Researcher: A lone leucine sits among the charged side chains of a helical site on our target, a DUF2203 domain-containing protein from Stratiformator vulcanicus.

The target sequence is: MTLAGANRRLPLVRKIAADIVALSHDLADREDRLKILRRRGRKQSTGSFHSDELDSIEEIVQRDQKTLEHYVAELSEVGGELRDASLGIVEFRGDWPEHDGPVFFGWLHPNDEITYWRPERSKLTDRRSVFEDSVAGREEFGDADSPESNGNTDG

The starting minibinder is: SSKVKKLLRKLKRAAANGGEFAFEEILQLLDEIKNELKNDKDMTEEELIEIYNELKSIVDKGFKDPEIKRELKKKIIEIFLVLFDKAEDQ

Backbone model:
């Protein structure tokens, strides 16, 4: 996939990712509530503890986990790979013109466009801007000195 | 967009009246909606997303079988992926 191809899909990606982010936050809150209720249940009885609130929240969590799985599948249909559900980080497998090998293009909810790429085998934090010029000659010149002579130390 | 609104009403009615038994009619109506959207060059991105959301809502409200809902939502995504991938493609 090209950068332009991935960017053309973003109207769908933004919609799906917004649903993922919202549901992920709701799920996190409810899972925290379950932890509290389960701890209180163990303190109040010597056996298993069930309440109407506990049962209701467990049912909602199970339903919403399934819904989240479906949203991730929808994202995959448009070529997006979810990296972080809470932050809405989505990557797309593709090719970068001057890089040998596969890359990821990275989109961050709720941006209007992809902002970074990275080599496929790099760390998620090894992000390269898609907006920088291909400047192989500009930044490679280093200092004004000759590359072979100025490597010596003269104190 | 008057034609798309008519098709959306037909789709909603078919889902409400036939449910899972109207699956083939729903697929036909989705194909008709796709063709109308491809022919309407004045549609904005926002308008297309509104229709996408309406279609997903109709499927969620009109069907109970999770497999049928998933298949129809997959079809909806495929339609809109083509529309967005081919933006200004002629």
């Amino acid at each position: 996939m090209t950068l332009a191809g991935a960017n053309r899909r973003l109207p769908l990606v933004r919609k799906i990712a917004a649903d993922i982010v919202a549901l992920s936050h709701d799920l996190a809150d409810r899972e925290d509530r379950l932890k509290i209720l389960r701890r209180r249940g163990r303190k109040q009885s010597t056996g298993s503890f069930h309440s109407d609130e506990l049962d209701s929240i467990e049912e909602i969590v199970q339903r919403d986990q399934k819904t989240l799985e479906h949203y991730v599948a929808e994202l995959s249909e448009v070529g997006g790979e979810l990296r972080d559900a809470s932050l809405g980080i989505v990557e797309f497998r593709g090719d970068w013109p001057e890089h040998d090998g596969p890359v990821f293009f990275g989109w961050l909810h709720p941006n209007d466009e992809i902002t970074y790429w990275r080599p496929e085998r790099s760390k998620l934090t090894d992000r390269r801007s898609v907006f920088e010029d291909s400047v192989a000659g500009r930044e490679e010149f280093g200092d004004a000195d000759s590359p072979e002579s100025n490597g010596n130390t003269d104190g | 967009s008057s034609k798309v609104k008519k098709l959306l009403r037909k789709l909603k009615r078919a889902a409400a009246n036939g449910g899972e038994f109207a699956f083939e009619e729903i697929l036909q109506l989705l194909d008709e909606i796709k063709n109308e959207l491809k022919n309407d060059k004045d549609m904005t991105e926002e308008e297309l997303i509104e229709i996408y959301n309406e279609l997903k809502s109709i499927v969620d409200k009109g069907f109970k079988d999770p497999e049928i809902k998933r298949e129809l939502k997959k079809k909806i995504i495929e339609i809109f992926l083509v529309l967005f991938d081919k933006a200004e493609d002629q």

Modeller: That leucine is target L12, and the binder meets the site with helices 3 and 4. All structures and binding changes here are computed predictions, not measurements.

Researcher: On binder helix 4, I77 rests against target E74 and E77, and F84 against target P11 and L12. How does I77V with F84L alter recognition?

Modeller: Predicted recognition worsens. V77 touches target E77 and V78, L84 keeps only L12, and binder E45 loses its salt bridge to target R14. Shrinking both side chains may loosen the fit.

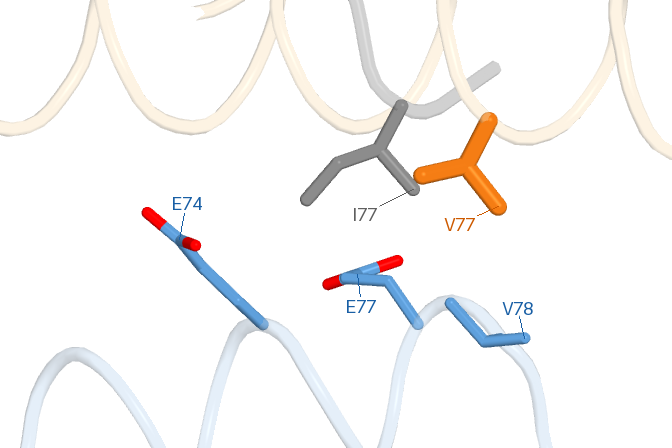
I77V is shown near target E74, E77 and V78, with the old side chain gray, the new one orange and target residues blue. Throughout, dashed lines are the polar contacts of just the one model drawn; only those that persist from model to model count as bonds in the text.

Researcher: Y52, on binder helix 3, contacts target L12, while D85, on helix 4, pairs with target R9. Does Y52L with D85S weaken or strengthen binding?

Modeller: It greatly weakens predicted binding, leaving no reliable pose. Losing the ring, the charge or both could be responsible.

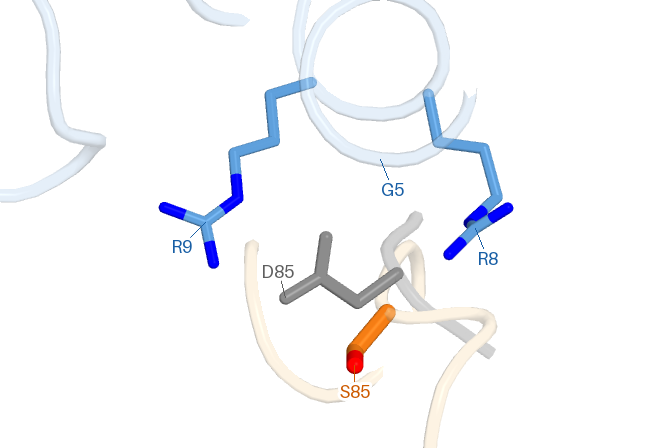
D85S is overlaid on the starting pose beside target G5, R8 and R9.

Researcher: Binder E45, on helix 3, touches target P11 and bridges to R14. E45N plus Y52E, at the contact with target L12: good idea or bad?

Modeller: Bad idea; expected binding drops steeply, and the binder's placement becomes uncertain. A carboxylate probably suits that leucine poorly, though neither mutation is isolated.

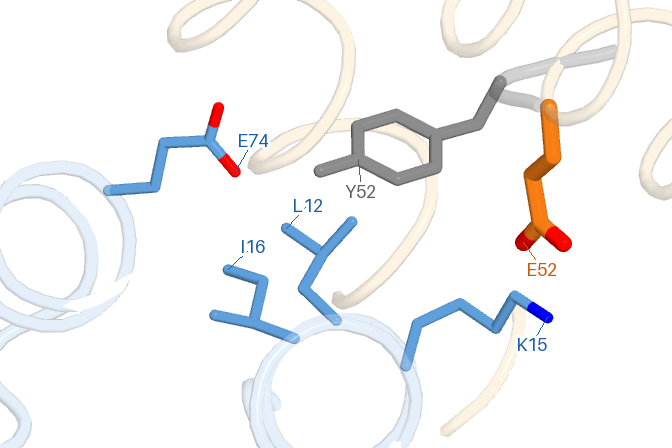
Y52E is overlaid on the starting pose beside target L12, K15, I16 and E74.

Researcher: Characterise F84L with D85H, where the binder meets target P11, L12 and R9.

Modeller: Neutral: modelled binding is about the same, so the start remains the current lead. L84 touches target L12, and H85 only grazes target R8. Binder Y52 gains a hydrogen bond to the L12 backbone, and binder K73 and I77 gain packing, perhaps offsetting the lost bridges to target R9 and R14.

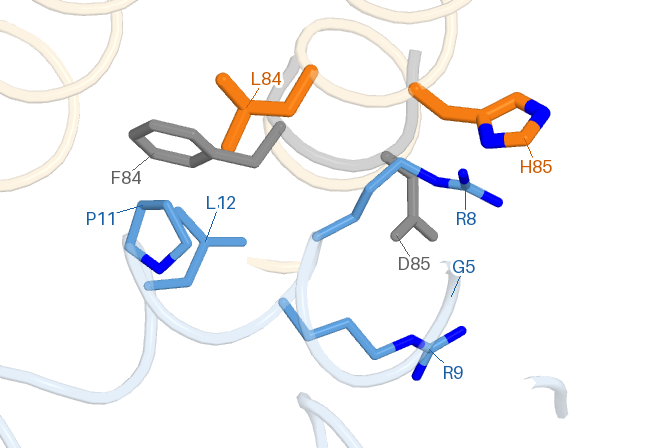
F84L and D85H appear with target G5, R8, R9, P11 and L12.

Researcher: On helix 4, binder K74 lies against target E77, and L81 against target R9, L12 and V78. How does K74P with L81R alter recognition?

Modeller: Predicted recognition worsens sharply, with no dependable docking. Proline may disrupt the helix, and arginine may bury a charge beside target R9.

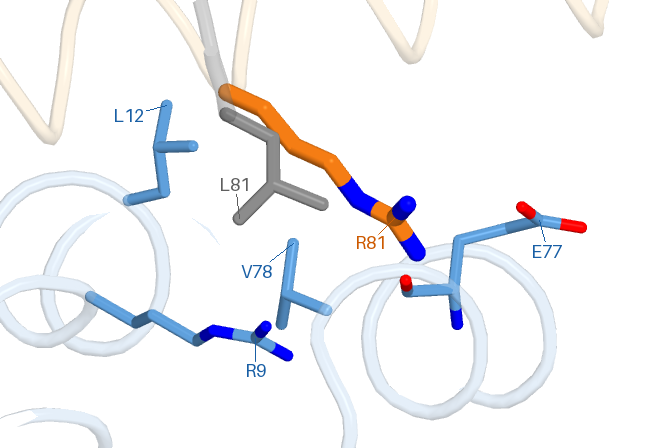
L81R is overlaid on the starting pose beside target R9, L12, E77 and V78.

Researcher: Does D85G alone, at the bridge to target R9, weaken or strengthen binding?

Modeller: It weakens computed binding. G85 makes no lasting contact. Since the histidine mutant also lacks that bridge yet holds steady, glycine's flexibility in a helix may contribute.

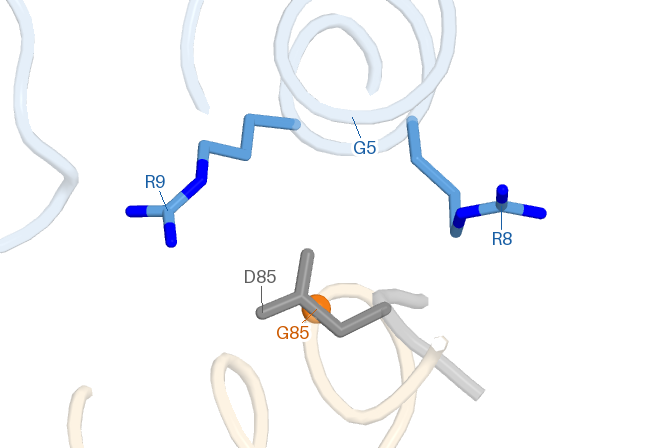
D85G appears with target G5, R8 and R9.

Researcher: Binder N53, on helix 3, just brushes target K15. Is N53H a good idea or bad?

Modeller: Bad idea; predicted binding drops. Histidine also only brushes K15, but the binder shifts, its K56 and K73 now pairing with target E77. The local contact doesn't explain the loss.

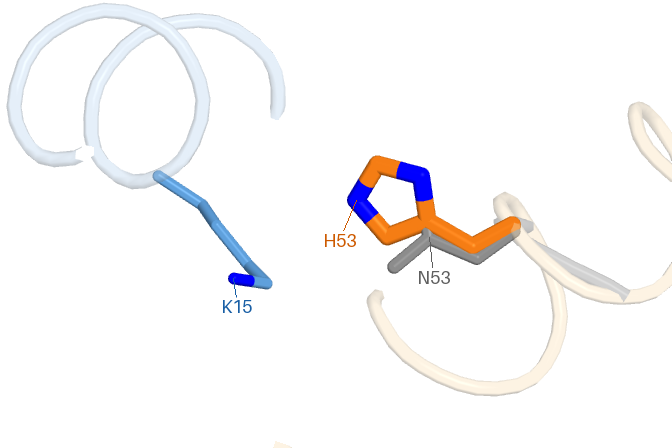
N53H appears near target K15, with the old binder overlaid on the new pose.

Researcher: Binder R70, on helix 4, leans on target H70 and hydrogen-bonds to it. Characterise R70S.

Modeller: Favourable: modelled binding improves, and this mutant becomes the current lead. S70 still touches H70, without the hydrogen bond. Binder Y52 bonds to the target L12 backbone, and binder K73 and I77 reach target E74 and V78 respectively, while binder E45 and I49 lose contacts. A smaller residue may let helix 4 settle better.

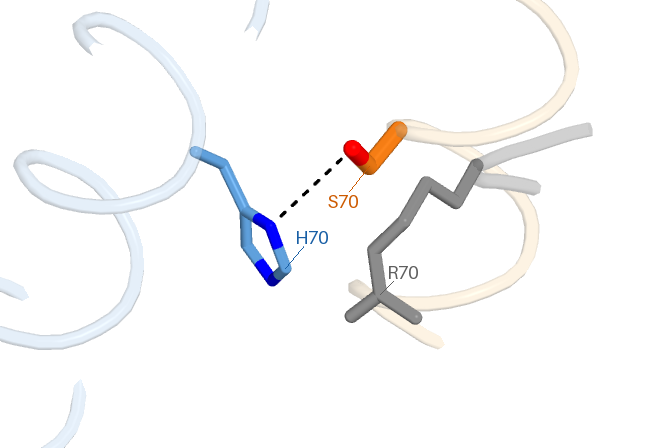
R70S appears with target H70.

Researcher: On that helix, binder E67 grazes target H70, and K73 now packs and forms a salt bridge with target E74. How does E67Y with K73F alter recognition?

Modeller: Predicted recognition is far worse, and no trustworthy pose emerges. Phenylalanine cannot pair with the glutamate, and either new ring might crowd the interface.

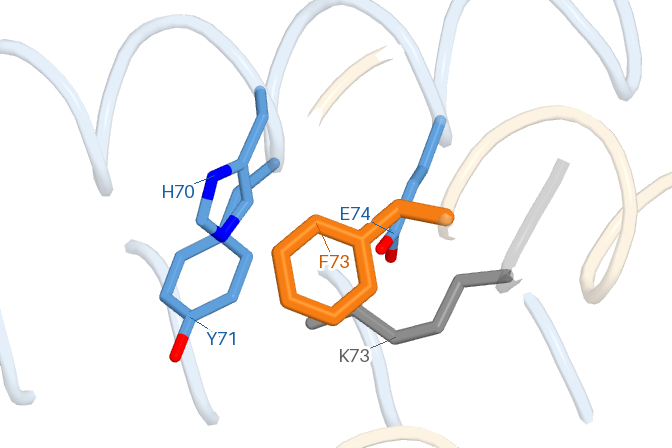
K73F appears with target H70, Y71 and E74.

Researcher: Binder Y52 holds target L12, while E88, in a binder loop, hydrogen-bonds to target T2 and G5. Does Y52A with E88V weaken or strengthen binding?

Modeller: It weakens expected binding severely, leaving the pose unresolved. Every Y52 replacement tried fares badly, suggesting the ring matters, although each comes with another mutation.

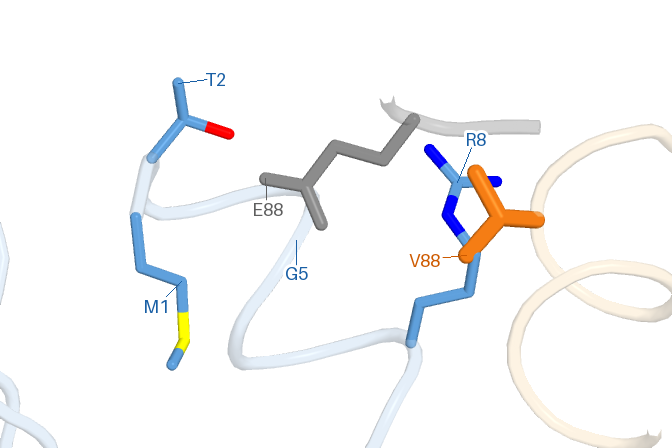
E88V is overlaid on the current lead's pose beside target M1, T2, G5 and R8.

Researcher: Binder K56, on helix 3, skims target I16 and E74, and I77 contacts target E74, E77 and V78. K56R with I77V: good idea or bad?

Modeller: Neither, really. Predicted binding holds steady, and the pair isn't kept. R56 touches target K15 and I16 and bridges to D19 and E74, but V77 keeps only E74. Binder K73 loses its bridge and binder F80 leaves target L12, so gains and losses may cancel.

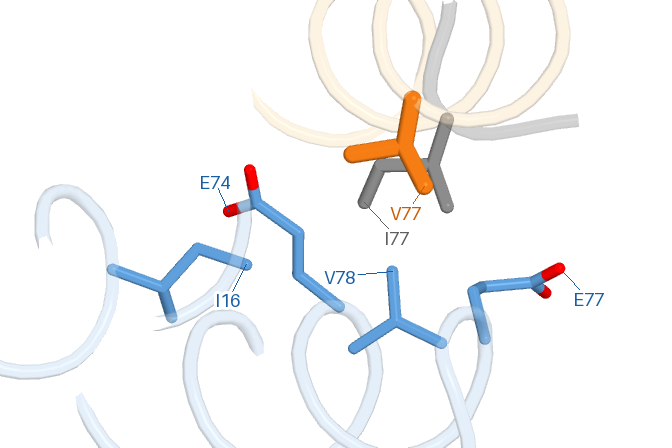
I77V appears with target I16, E74, E77 and V78.

Researcher: Binder E45 now hardly reaches target P11, while F84 sits against it. Characterise E45K with F84A.

Modeller: Strongly unfavourable: computed binding suffers, with no settled placement. Alanine probably leaves the proline uncovered, and lysine may repel target R14.

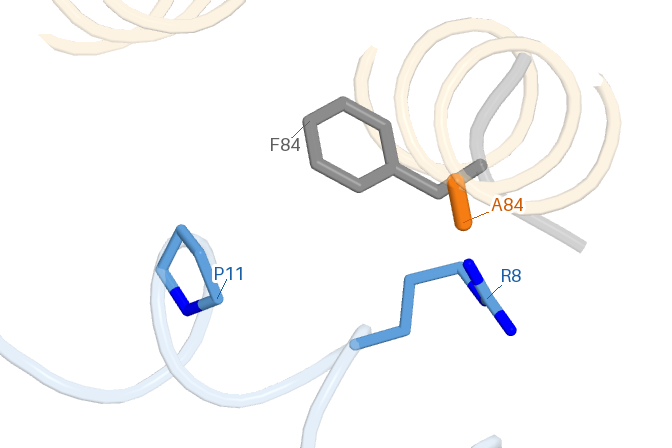
F84A is overlaid on the current lead's pose beside target R8 and P11.

Researcher: How does I77V with L81N alter recognition? The isoleucine meets target E74, E77 and V78, and the leucine meets target R9, L12 and V78.

Modeller: Predicted recognition worsens. V77 retains only target E77. N81 hydrogen-bonds to target R9 and touches V78 but loses L12, and a polar amide likely suits that greasy patch poorly.

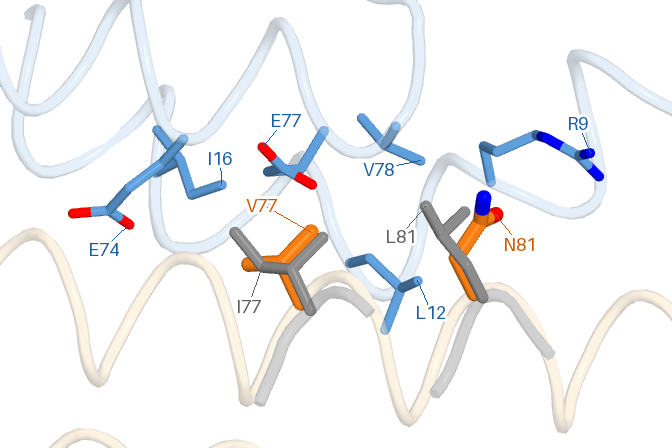
L81N and I77V appear with target R9, L12, I16, E74, E77 and V78.

Researcher: Binder E67 brushes target H70, and K74 now rests on target A73. Does E67D with K74E weaken or strengthen binding?

Modeller: It greatly weakens modelled binding. The pose moves, neither new residue holds a contact, and binder K73 lets go of target E74. Added negative charge near target E74 and E77 may cause repulsion.

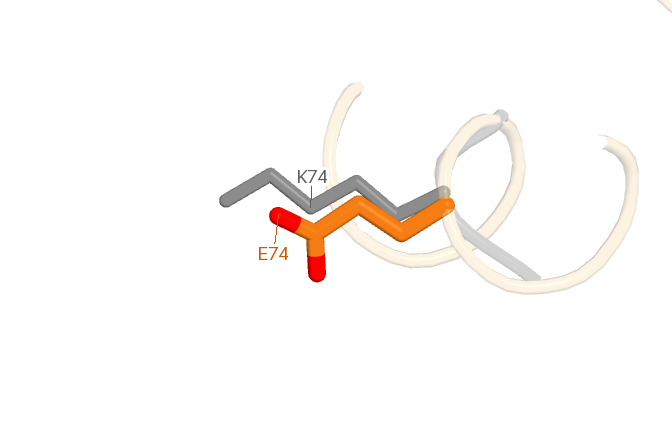
K74E is shown with the old binder overlaid on the new pose and no target residue near enough to draw.

Researcher: Binder E78, on helix 4, lies near target E77, and L81 contacts target R9, L12 and V78. E78R with L81V: good idea or bad?

Modeller: Good idea; predicted affinity rises, and both join R70S in the current lead. R78 packs and forms a salt bridge with target E77, V81 keeps target R9 and V78, and binder K56 pairs with target D19. Turning repulsion into attraction plausibly helps, though valine's share is unknown.

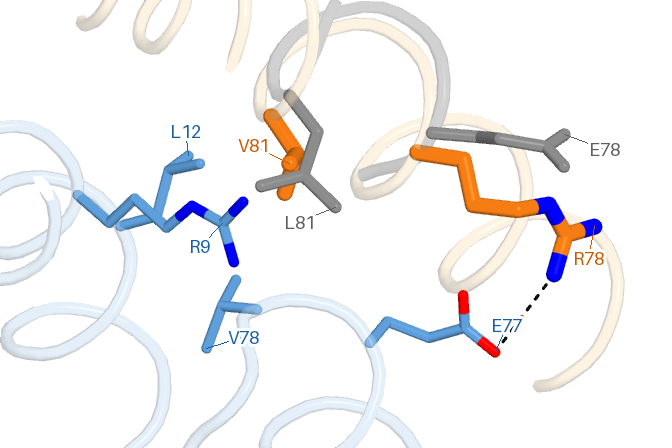
L81V and E78R appear with target R9, L12, E77 and V78.

Researcher: Binder F80, on helix 4, presses against target L12. Characterise F80D.

Modeller: Very unfavourable: expected binding suffers, and no credible pose remains. Aspartate probably puts a charge where nonpolar packing is needed.

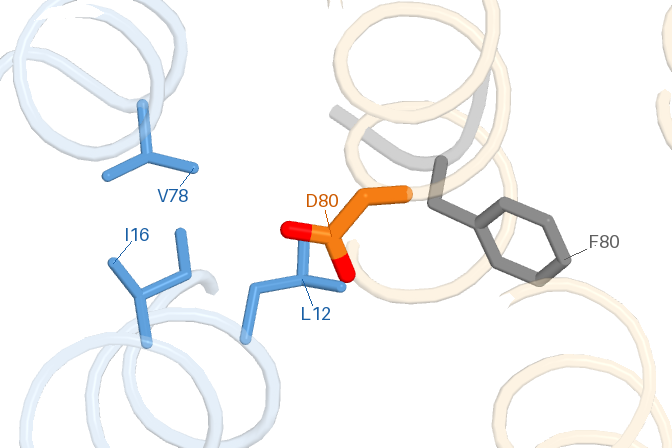
F80D is overlaid on the current lead's pose beside target L12, I16 and V78.

Researcher: Binder I77 now touches target E74 and E77, while D89, in a binder loop, has no regular partner. How does I77V with D89Q alter recognition?

Modeller: Predicted recognition improves, and both are kept. V77 has the same partners, Q89 stays unengaged, and binder K56 gains a bridge to target E74. The mutated residues' own contacts don't explain the gain.

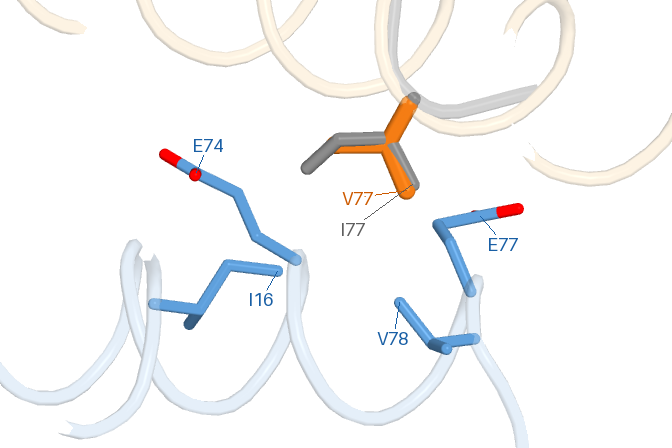
I77V appears with target I16, E74, E77 and V78.

Researcher: Which design is best overall?

Modeller: The one carrying R70S, I77V, E78R, L81V and D89Q, predicted to bind far better than the start, with a confidently modelled interface.

Its sequence is: SSKVKKLLRKLKRAAANGGEFAFEEILQLLDEIKNELKNDKDMTEEELIEIYNELKSIVDKGFKDPEIKSELKKKIVRIFVVLFDKAEQQ

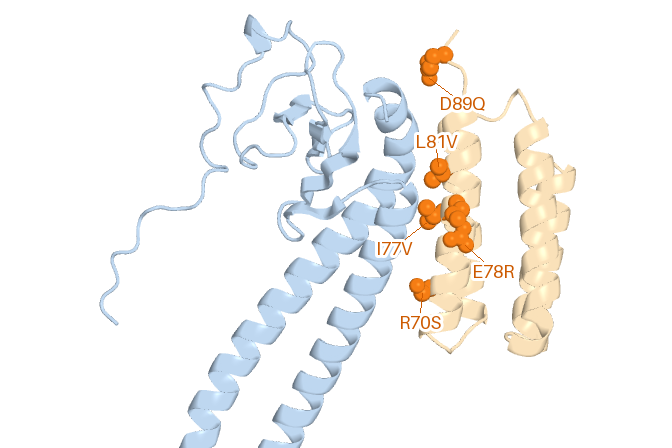
The whole final complex shows the target in pale blue and the binder in pale orange, with mutated side chains as orange spheres.

Researcher: What does this target want from a binder?

Modeller: The predictions favour a nonpolar cover over target P11, L12 and V78: aromatics at binder 52, 80 and 84, and aliphatic side chains at 49 and 81. Of these, only F80 is tested alone. Valine at binder 77 fits against target E74 and E77, but its outcomes vary with the accompanying mutations.

Around that patch, they favour complementary charges: binder E45 and D85 facing target R14 and R9, binder K56 facing target D19 and E74, and binder K73, K74 and R78 near target E74 and E77. Opposite target H70, a small serine at binder 70 is preferred to arginine.

They disfavour charged or polar replacements in the nonpolar patch, glycine at binder 85, histidine at 53 and, judging from paired mutations, proline or an acid at 74.